A histidine near the N-terminus marked one end of the binding site on this thioesterase from Pseudomonadota. Beyond it lay a largely helical surface, rich in alanine and leucine and dotted with glutamates.

Target sequence: MQWDHPHPHLLNVTVQDQHIDLMRHTNNVVYLQWLEDVAWAHSIALGLGPAQYEALGHGMVVRQHELTYIQATRLGDELVLATWLTHADKLTLQRHYQFVRQADGATVFRGKTHFVCVDIAQGKVRRMPEAFFSAYSAAVIPQVS

Starting minibinder, 68 residues: NLDYDDGYYKGGKMTKKEIIEFTEARLKKVQDKLEKEKDPEYIREYRKRRIKALKVIIKEVKEAAKKQ

Modelled complex:
Amino acid sequence: MQWDHPHPHLLNVTVQDQHIDLMRHTNNVVYLQWLEDVAWAHSIALGLGPAQYEALGHGMVVRQHELTYIQATRLGDELVLATWLTHADKLTLQRHYQFVRQADGATVFRGKTHFVCVDIAQGKVRRMPEAFFSAYSAAVIPQVS
Amino acid sequence: NLDYDDGYYKGGKMTKKEIIEFTEARLKKVQDKLEKEKDPEYIREYRKRRIKALKVIIKEVKEAAKKQ
Repeated sequence: MQWDHPHPHLLNVTVQDQHIDLMRHTNNVVYLQWLEDVAWAHSIALGLGPAQYEALGHGMVVRQHELTYIQATRLGDELVLATWLTHADKLTLQRHYQFVRQADGATVFRGKTHFVCVDIAQGKVRRMPEAFFSAYSAAVIPQVS
Repeated sequence: NLDYDDGYYKGGKMTKKEIIEFTEARLKKVQDKLEKEKDPEYIREYRKRRIKALKVIIKEVKEAAKKQ
């Protein structure tokens, strides 16, 4: 498979009955759920899952999603969900997504998410703890020219 | 499974000790990949940065545990 990024984090899913709407295609809301699933899978792999958010009293919250539905998917389609970080600073994090159907290598979905760091107890925007900034900034792999 | 490289994620509340152990297991997995896999230099540098970052997470979780 050819990805928009040289080293994405990957998660495999299969389109199941509960995902299908009346058009016999995957409901658009499912792609949002899948993008959250792969984003958490990646953050957990980086060492920043819900438990670390709680222990450190900070978390990343969504400010905006940008979702692009490229091709419909159907019951039984096997997809690879890919994600990577494109930007990290002391306050914000940007994440991209690309979902590919395994059968034909077609990109069926692309997305972007803008996150902001918050103090969990107060819900206020806060600068990332060093643990957050070091983990997320390390995961931004520079583009090879 | 919410983690391709780790077989476990609890949906419930974890103790501070469990959080540290889980993060240490993650660190070991990245260290093992750096040692065993033949990766391009930019991936090797990425893994080195991840190792450093995981150590910072462990340190800060340990420090947070002492305040409670």

The binder's second helix ran from target His7 past Ala131 to Leu56, while its first helix lay against target Ala45, Ala51 and Gln52. All structures and binding effects described here were predicted, not measured, and may be mistaken. Every substitution was made in the binder, starting from the best design so far.

## Positions 22 and 26

The first design changed phenylalanine 22 to valine and arginine 26 to asparagine, both in the first helix. Phe22 had made no consistent contact, while Arg26 had rested on target Ala45. The design ranked better than the start, and both substitutions were kept. Val22 only grazed target Gln52, but Asn26 formed a hydrogen bond to the backbone of Ala45. A short amide suits an exposed backbone, which may explain the gain, although the valine could have contributed.

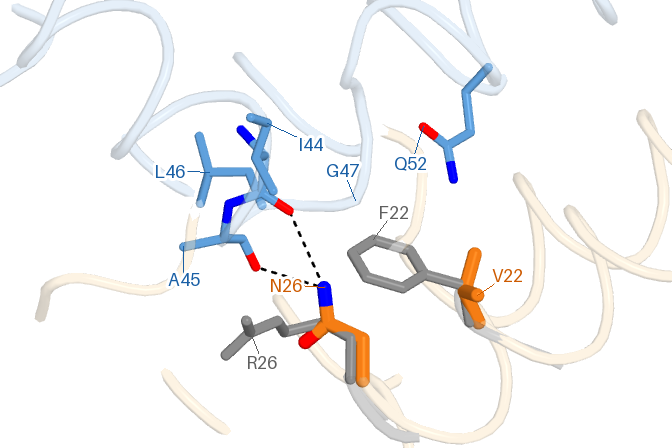
Arginine 26 to asparagine and phenylalanine 22 to valine near target Ala45 and Gln52, with old side chains gray, new ones orange and target residues blue. The close-ups each come from a single predicted structure, whose polar contacts are dashed; a bond that most other predictions lack is treated as absent in the text.

## Positions 46 and 60

In the second helix, tyrosine 46 went to asparagine and glutamate 60 to arginine. Tyr46 had packed against target His7, Ala139 and Ile141. Glu60 had lain against target Glu130 and Ala131, hydrogen bonding to the latter's backbone. This design scored far below the best design so far and was dropped. The binder could not be placed reliably, so its new contacts were unknown. Disturbing two distant attachment points at once may have been too much.

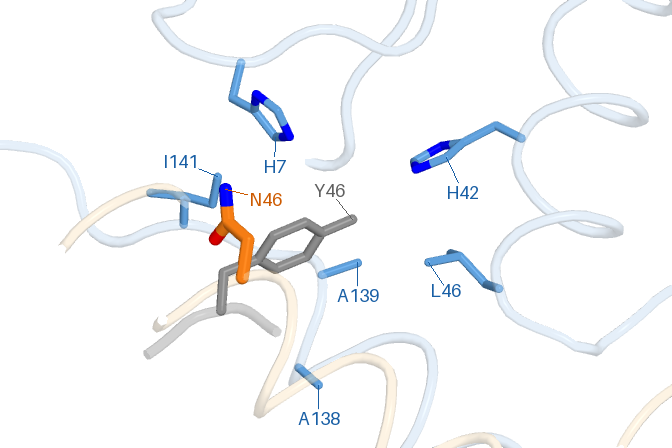
Tyrosine 46 to asparagine, laid onto the earlier design's pose, near target His7, Ala139 and Ile141.

## Positions 56 and 60

Valine 56 to lysine was paired with glutamate 60 to glutamine. Both original residues had touched target Glu130 and Ala131. The result was a large predicted loss. Lys56 made a salt bridge with Glu130, and Gln60 kept the backbone hydrogen bond to Ala131, so polar contacts alone were apparently insufficient. Valine's compact packing, or the charge on Glu60, may have mattered more.

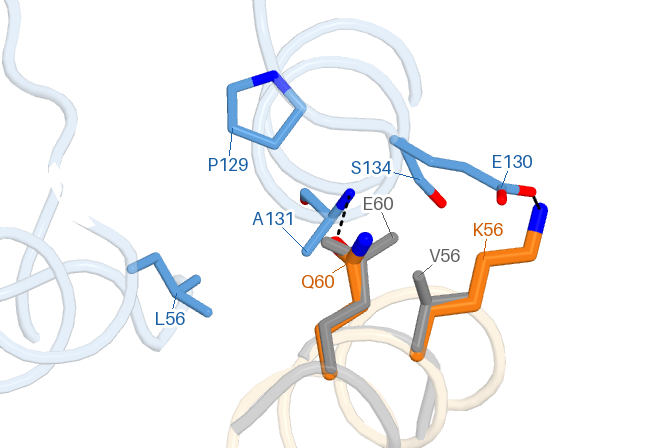
Glutamate 60 to glutamine and valine 56 to lysine beside target Glu130 and Ala131.

## Positions 13 and 60

Next came lysine 13 to histidine and glutamate 60 to aspartate. Lys13, in a loop, had formed a salt bridge with target Glu54, and Glu60 had bonded to the Ala131 backbone. The pair was expected to hurt binding badly. His13 hardly reached Glu54, while Asp60 lost the hydrogen bond and sat close to the like charge of target Glu130. Binder Tyr42 also left target Pro6. Both new side chains were probably too short for the old interactions.

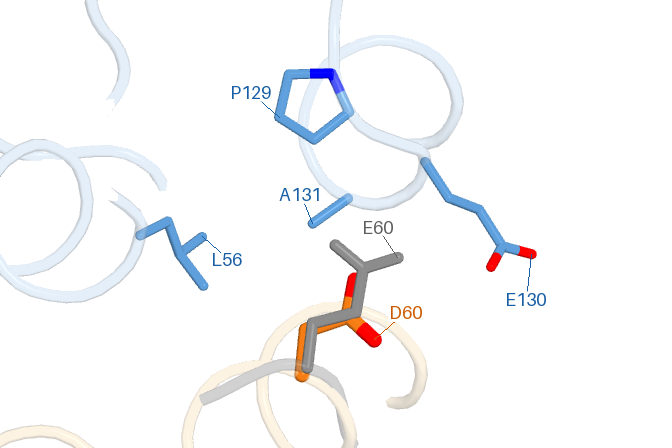
Glutamate 60 to aspartate near target Pro129, Glu130 and Ala131.

## Positions 6 and 22

This design changed aspartate 6 to alanine, in a loop, and valine 22 to glutamate. The old residues had only brushed target Ile44 and Gln52, respectively. The substitutions were predicted to be tolerated, ranking about level, and were not carried forward. Ala6 made no lasting contact, and Glu22 gained a hydrogen bond to Gln52. At the rim of an interface, such a bond may do little more than replace one to water.

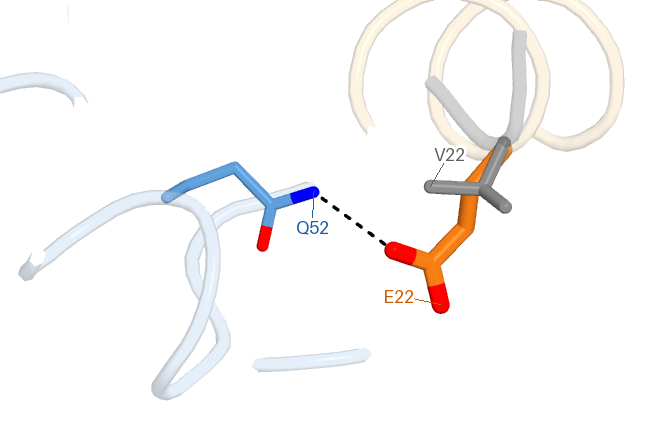
Valine 22 to glutamate beside target Gln52.

## Positions 13 and 61

Lysine 13 to arginine was combined with valine 61 to leucine. Lys13 had paired with target Glu54, and Val61, late in the second helix, had packed against target Ala55 and Leu56. This was a predicted gain, and the design became the best design so far. Arg13 kept the salt bridge, and Leu61 now lay against Gln52 and Leu56. Arginine offers a carboxylate more hydrogen bond donors, while leucine reaches farther than valine and favors helices. Either could have helped.

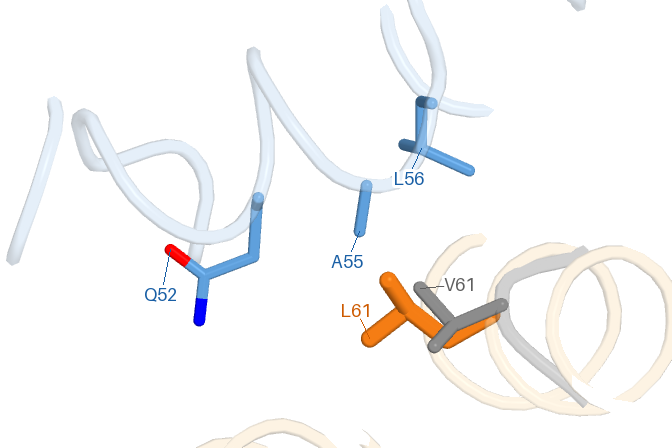
Valine 61 to leucine among target Gln52, Ala55 and Leu56.

## Positions 19 and 61

Here the substitutions were isoleucine 19 to alanine and leucine 61 to isoleucine. Ile19, in the first helix, had covered target Ala51 and Gln52, and Leu61 had met Gln52 and Leu56. The design ranked worse. Ala19 reached only Ala51, whereas Ile61 kept both partners and added Ala55. Binder Met14 and Lys16 gained contacts, and Tyr42 lost target Pro6. The reduced bulk at position 19 was a plausible cause, though isoleucine's branching might also have fitted less well at 61.

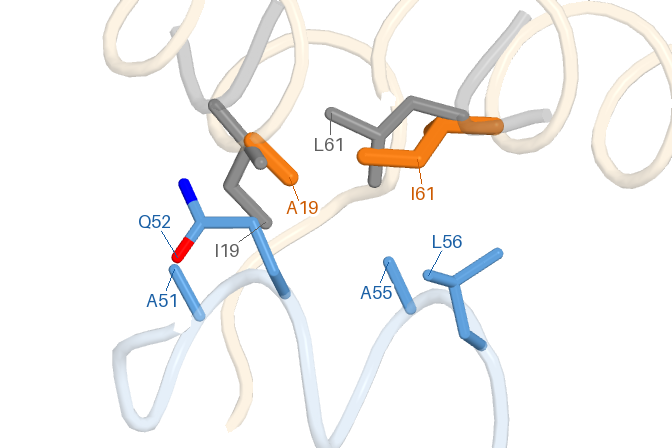
Leucine 61 to isoleucine and isoleucine 19 to alanine near target Ala51, Gln52, Ala55 and Leu56.

## Positions 42 and 56

Tyrosine 42 to leucine and valine 56 to phenylalanine altered separate stretches of the second helix. Tyr42 had spanned target Pro6 and Ile141, and Val56 had sat on Glu130 and Ala131. Together they were predicted to be very damaging. Leu42 held only Ile141. Phe56 kept valine's partners, but nearby binder Glu60 lost both its contact with Glu130 and its hydrogen bond, suggesting that the ring crowded this patch.

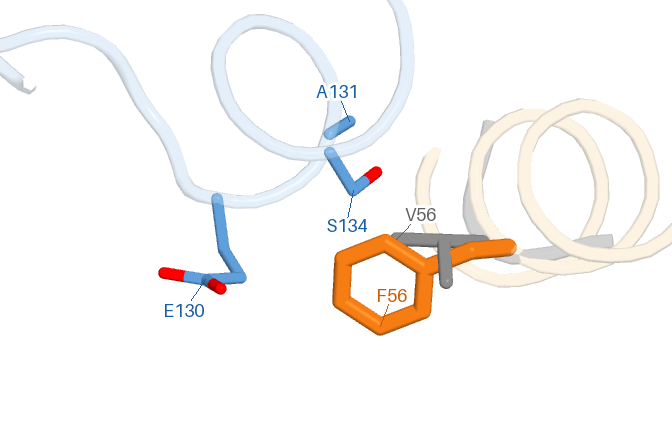
Valine 56 to phenylalanine against target Glu130, Ala131 and Ser134.

## Positions 53 and 56

Alanine 53 went to serine and valine 56 to alanine. Ala53 had fitted against target Ser134 and Ala135, one turn from Val56 on Glu130 and Ala131. The design ranked far worse. Ser53 kept the same neighbors, but Ala56 scarcely touched Ala131, and binder Glu60 came away from Glu130. Alanine was probably too small to fill valine's space, and burying a hydroxyl at 53 may have added a cost.

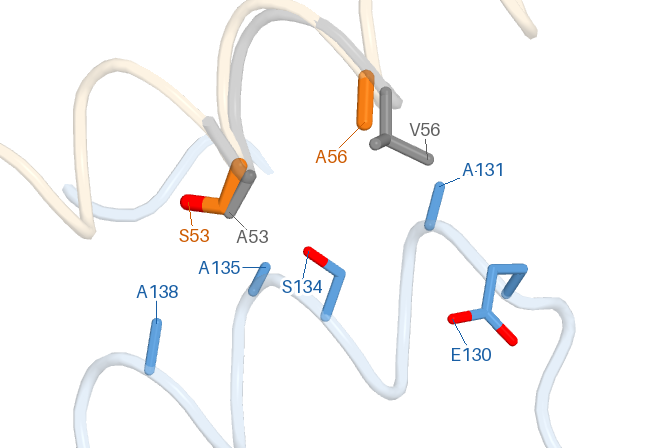
Alanine 53 to serine and valine 56 to alanine along target Glu130, Ala131, Ser134 and Ala135.

## Positions 46 and 53

The next pair was tyrosine 46 to histidine and alanine 53 to leucine. Tyr46 had bridged target His7, Ala139 and Ile141, and Ala53 had faced Ser134 and Ala135. A large predicted loss followed, and no dependable binding pose emerged. Leucine might have wedged the closely packed helices apart, or histidine might have been too small and polar, but there were no contacts to settle the question.

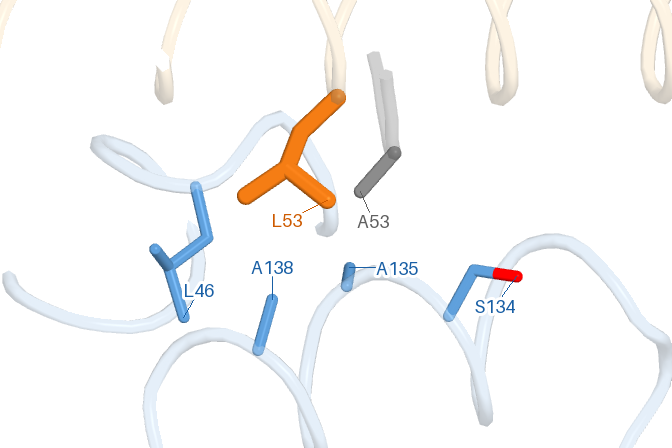
Alanine 53 to leucine near target Ser134, Ala135 and Ala138.

## Positions 26 and 42

Asparagine 26 to histidine came with tyrosine 42 to isoleucine. In the best design so far, Asn26 had bonded to the backbones of target Ile44 and Ala45, and Tyr42 had packed on Pro6 and Ile141. The new design scored far below it. His26 bonded only to Ala45, and Ile42 merely skimmed target His7. Binder Tyr46 lost Ile141 too, although Val56 gained Ser134. Uncovering the hydrophobic Ile141 was a likely part of the cost.

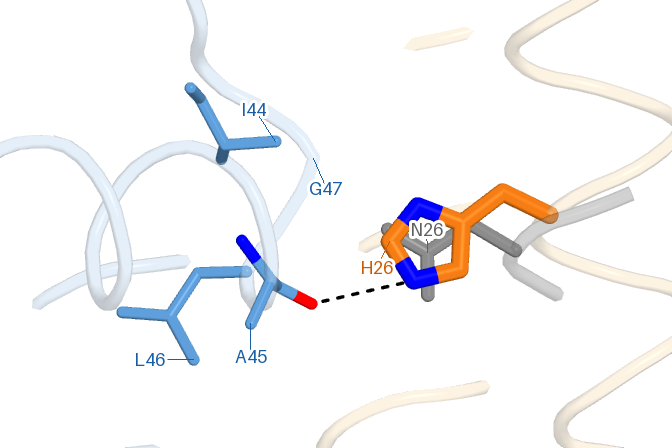
Asparagine 26 to histidine beside target Ile44 and Ala45.

## Positions 46 and 60

This design carried tyrosine 46 to methionine and glutamate 60 to leucine. The tyrosine had touched target His7, Ala139 and Ile141, and the glutamate Glu130 and Ala131. These substitutions were expected to hurt considerably. Met46 lost Ala139, and Leu60 touched only Ala131, without a hydrogen bond. Binder Tyr42 also lost Pro6, and Arg50 its bond to the target Ala45 backbone. Hydrophobicity alone seemed unable to replace a broad ring and a polar tip.

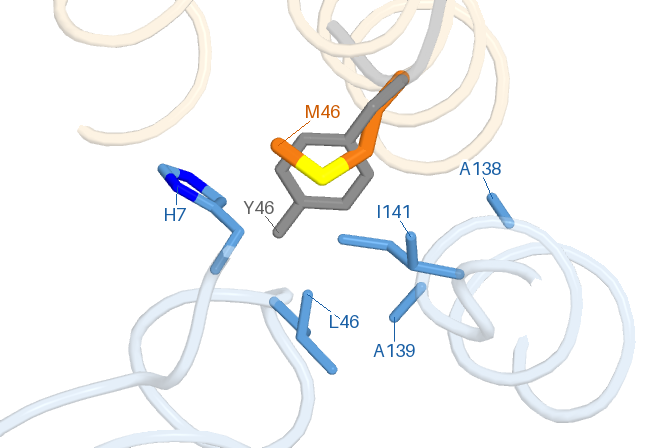
Tyrosine 46 to methionine among target His7, Ala139 and Ile141.

## Positions 43 and 50

Isoleucine 43 went to valine and arginine 50 to isoleucine, both in the second helix. Ile43 had touched target His7, while Arg50 had lain on target Leu46 and bonded to the Ala45 backbone. The design ranked worse. Val43 retained His7, and Ile50 packed against Leu46, Ala138 and Ala139. Binder Tyr42 gained a bond to the Pro6 backbone, while Val56 lost Ala131. The added contacts apparently did not repay losses that included arginine's hydrogen bond.

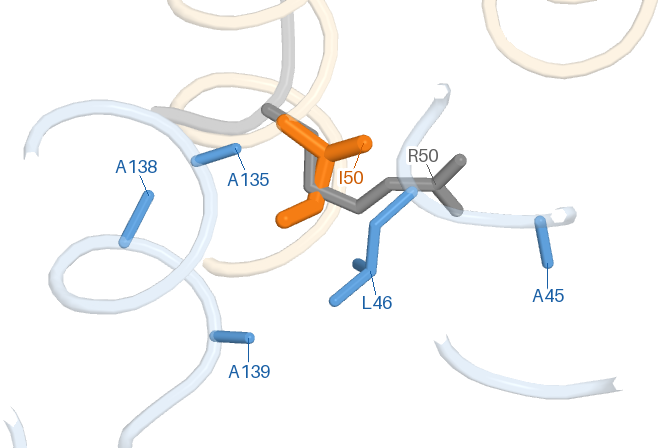
Arginine 50 to isoleucine near target Ala45, Leu46, Ala138 and Ala139.

## Positions 13 and 56

Arginine 13 to serine was tried with valine 56 to serine. Arg13 had paired with target Glu54, and Val56 had covered Glu130 and Ala131. The prediction was strongly damaging. The binder shifted on the target, Ser13 found no stable partner, Ser56 made only a glancing contact with Ala131, and binder Glu60 lost Glu130. Serine presumably lacked the charge and reach for one site and the nonpolar bulk for the other.

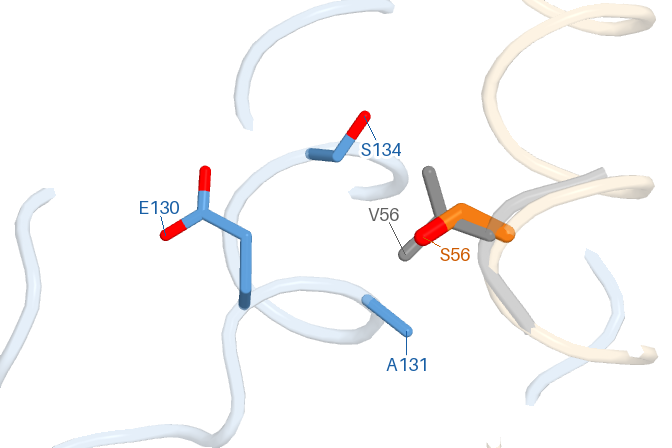
Valine 56 to serine beside target Glu130 and Ala131.

## Positions 60 and 64

Near the end of the second helix, glutamate 60 went to isoleucine and alanine 64 to arginine. Glu60 had held target Glu130 and Ala131, while Ala64 had only brushed Ala55. The design scored below the best design so far. Ile60 kept just its packing on Ala131. Arg64 bonded to the Ala55 backbone and lay against target Leu56, but binder Val56 lost Ala131 and Leu61 lost Gln52. The arginine may have partly offset the loss of glutamate.

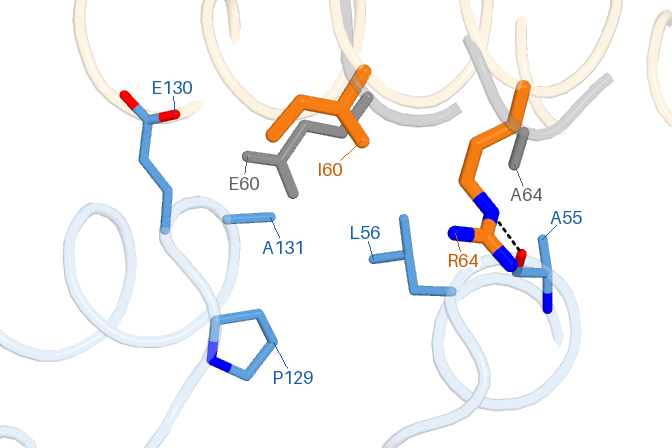
Glutamate 60 to isoleucine and alanine 64 to arginine near target Ala55, Leu56, Glu130 and Ala131.

## Positions 13 and 50

Arginine 13 to lysine and arginine 50 to lysine both preserved charge. Arg13 had formed the salt bridge to target Glu54, and Arg50 had engaged target Leu46 and the Ala45 backbone. The outcome was a predicted loss. Lys13 was left at the fringe of Glu54, and Lys50 kept Leu46 but lost the hydrogen bond. Since lysine had made the Glu54 bridge in earlier designs, position 50 may have been the more demanding site.

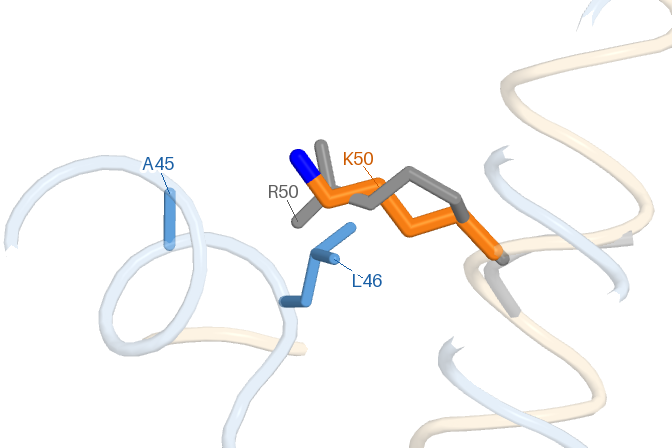
Arginine 50 to lysine beside target Ala45 and Leu46.

## The final design

The best design overall combined phenylalanine 22 to valine, arginine 26 to asparagine, lysine 13 to arginine and valine 61 to leucine. It ranked far better than the start, with a confidently predicted interface.

Final sequence: NLDYDDGYYKGGRMTKKEIIEVTEANLKKVQDKLEKEKDPEYIREYRKRRIKALKVIIKELKEAAKKQ

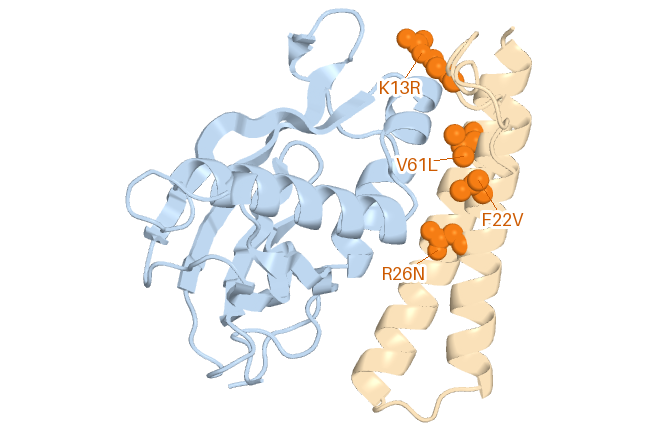
The whole final complex, with the target pale blue, the binder pale orange and side chains differing from the start as orange spheres.

Because substitutions came in pairs, the preferences at single positions remained inferences. The predictions favored an interface carried by the binder's second helix: tyrosines at 42 and 46 over target Pro6, His7 and Ile141, a small alanine at 53 against Ser134 and Ala135, and a compact valine at 56 on Glu130 and Ala131. Binder Arg49 and Ile57 also made contacts but were never varied.

They also favored polar side chains able to reach the target backbone, namely binder Asn26 at Ile44 and Ala45, Arg50 at Ala45, and Glu60 at Ala131. Around target Ala51 to Leu56, the preferred binder residues were a positive Arg13 facing Glu54 and the sizeable aliphatic Ile19 and Leu61. The predictions argued against replacing either tyrosine, making position 56 smaller, bulkier or charged, and giving up Arg50 or Glu60, even for close chemical relatives.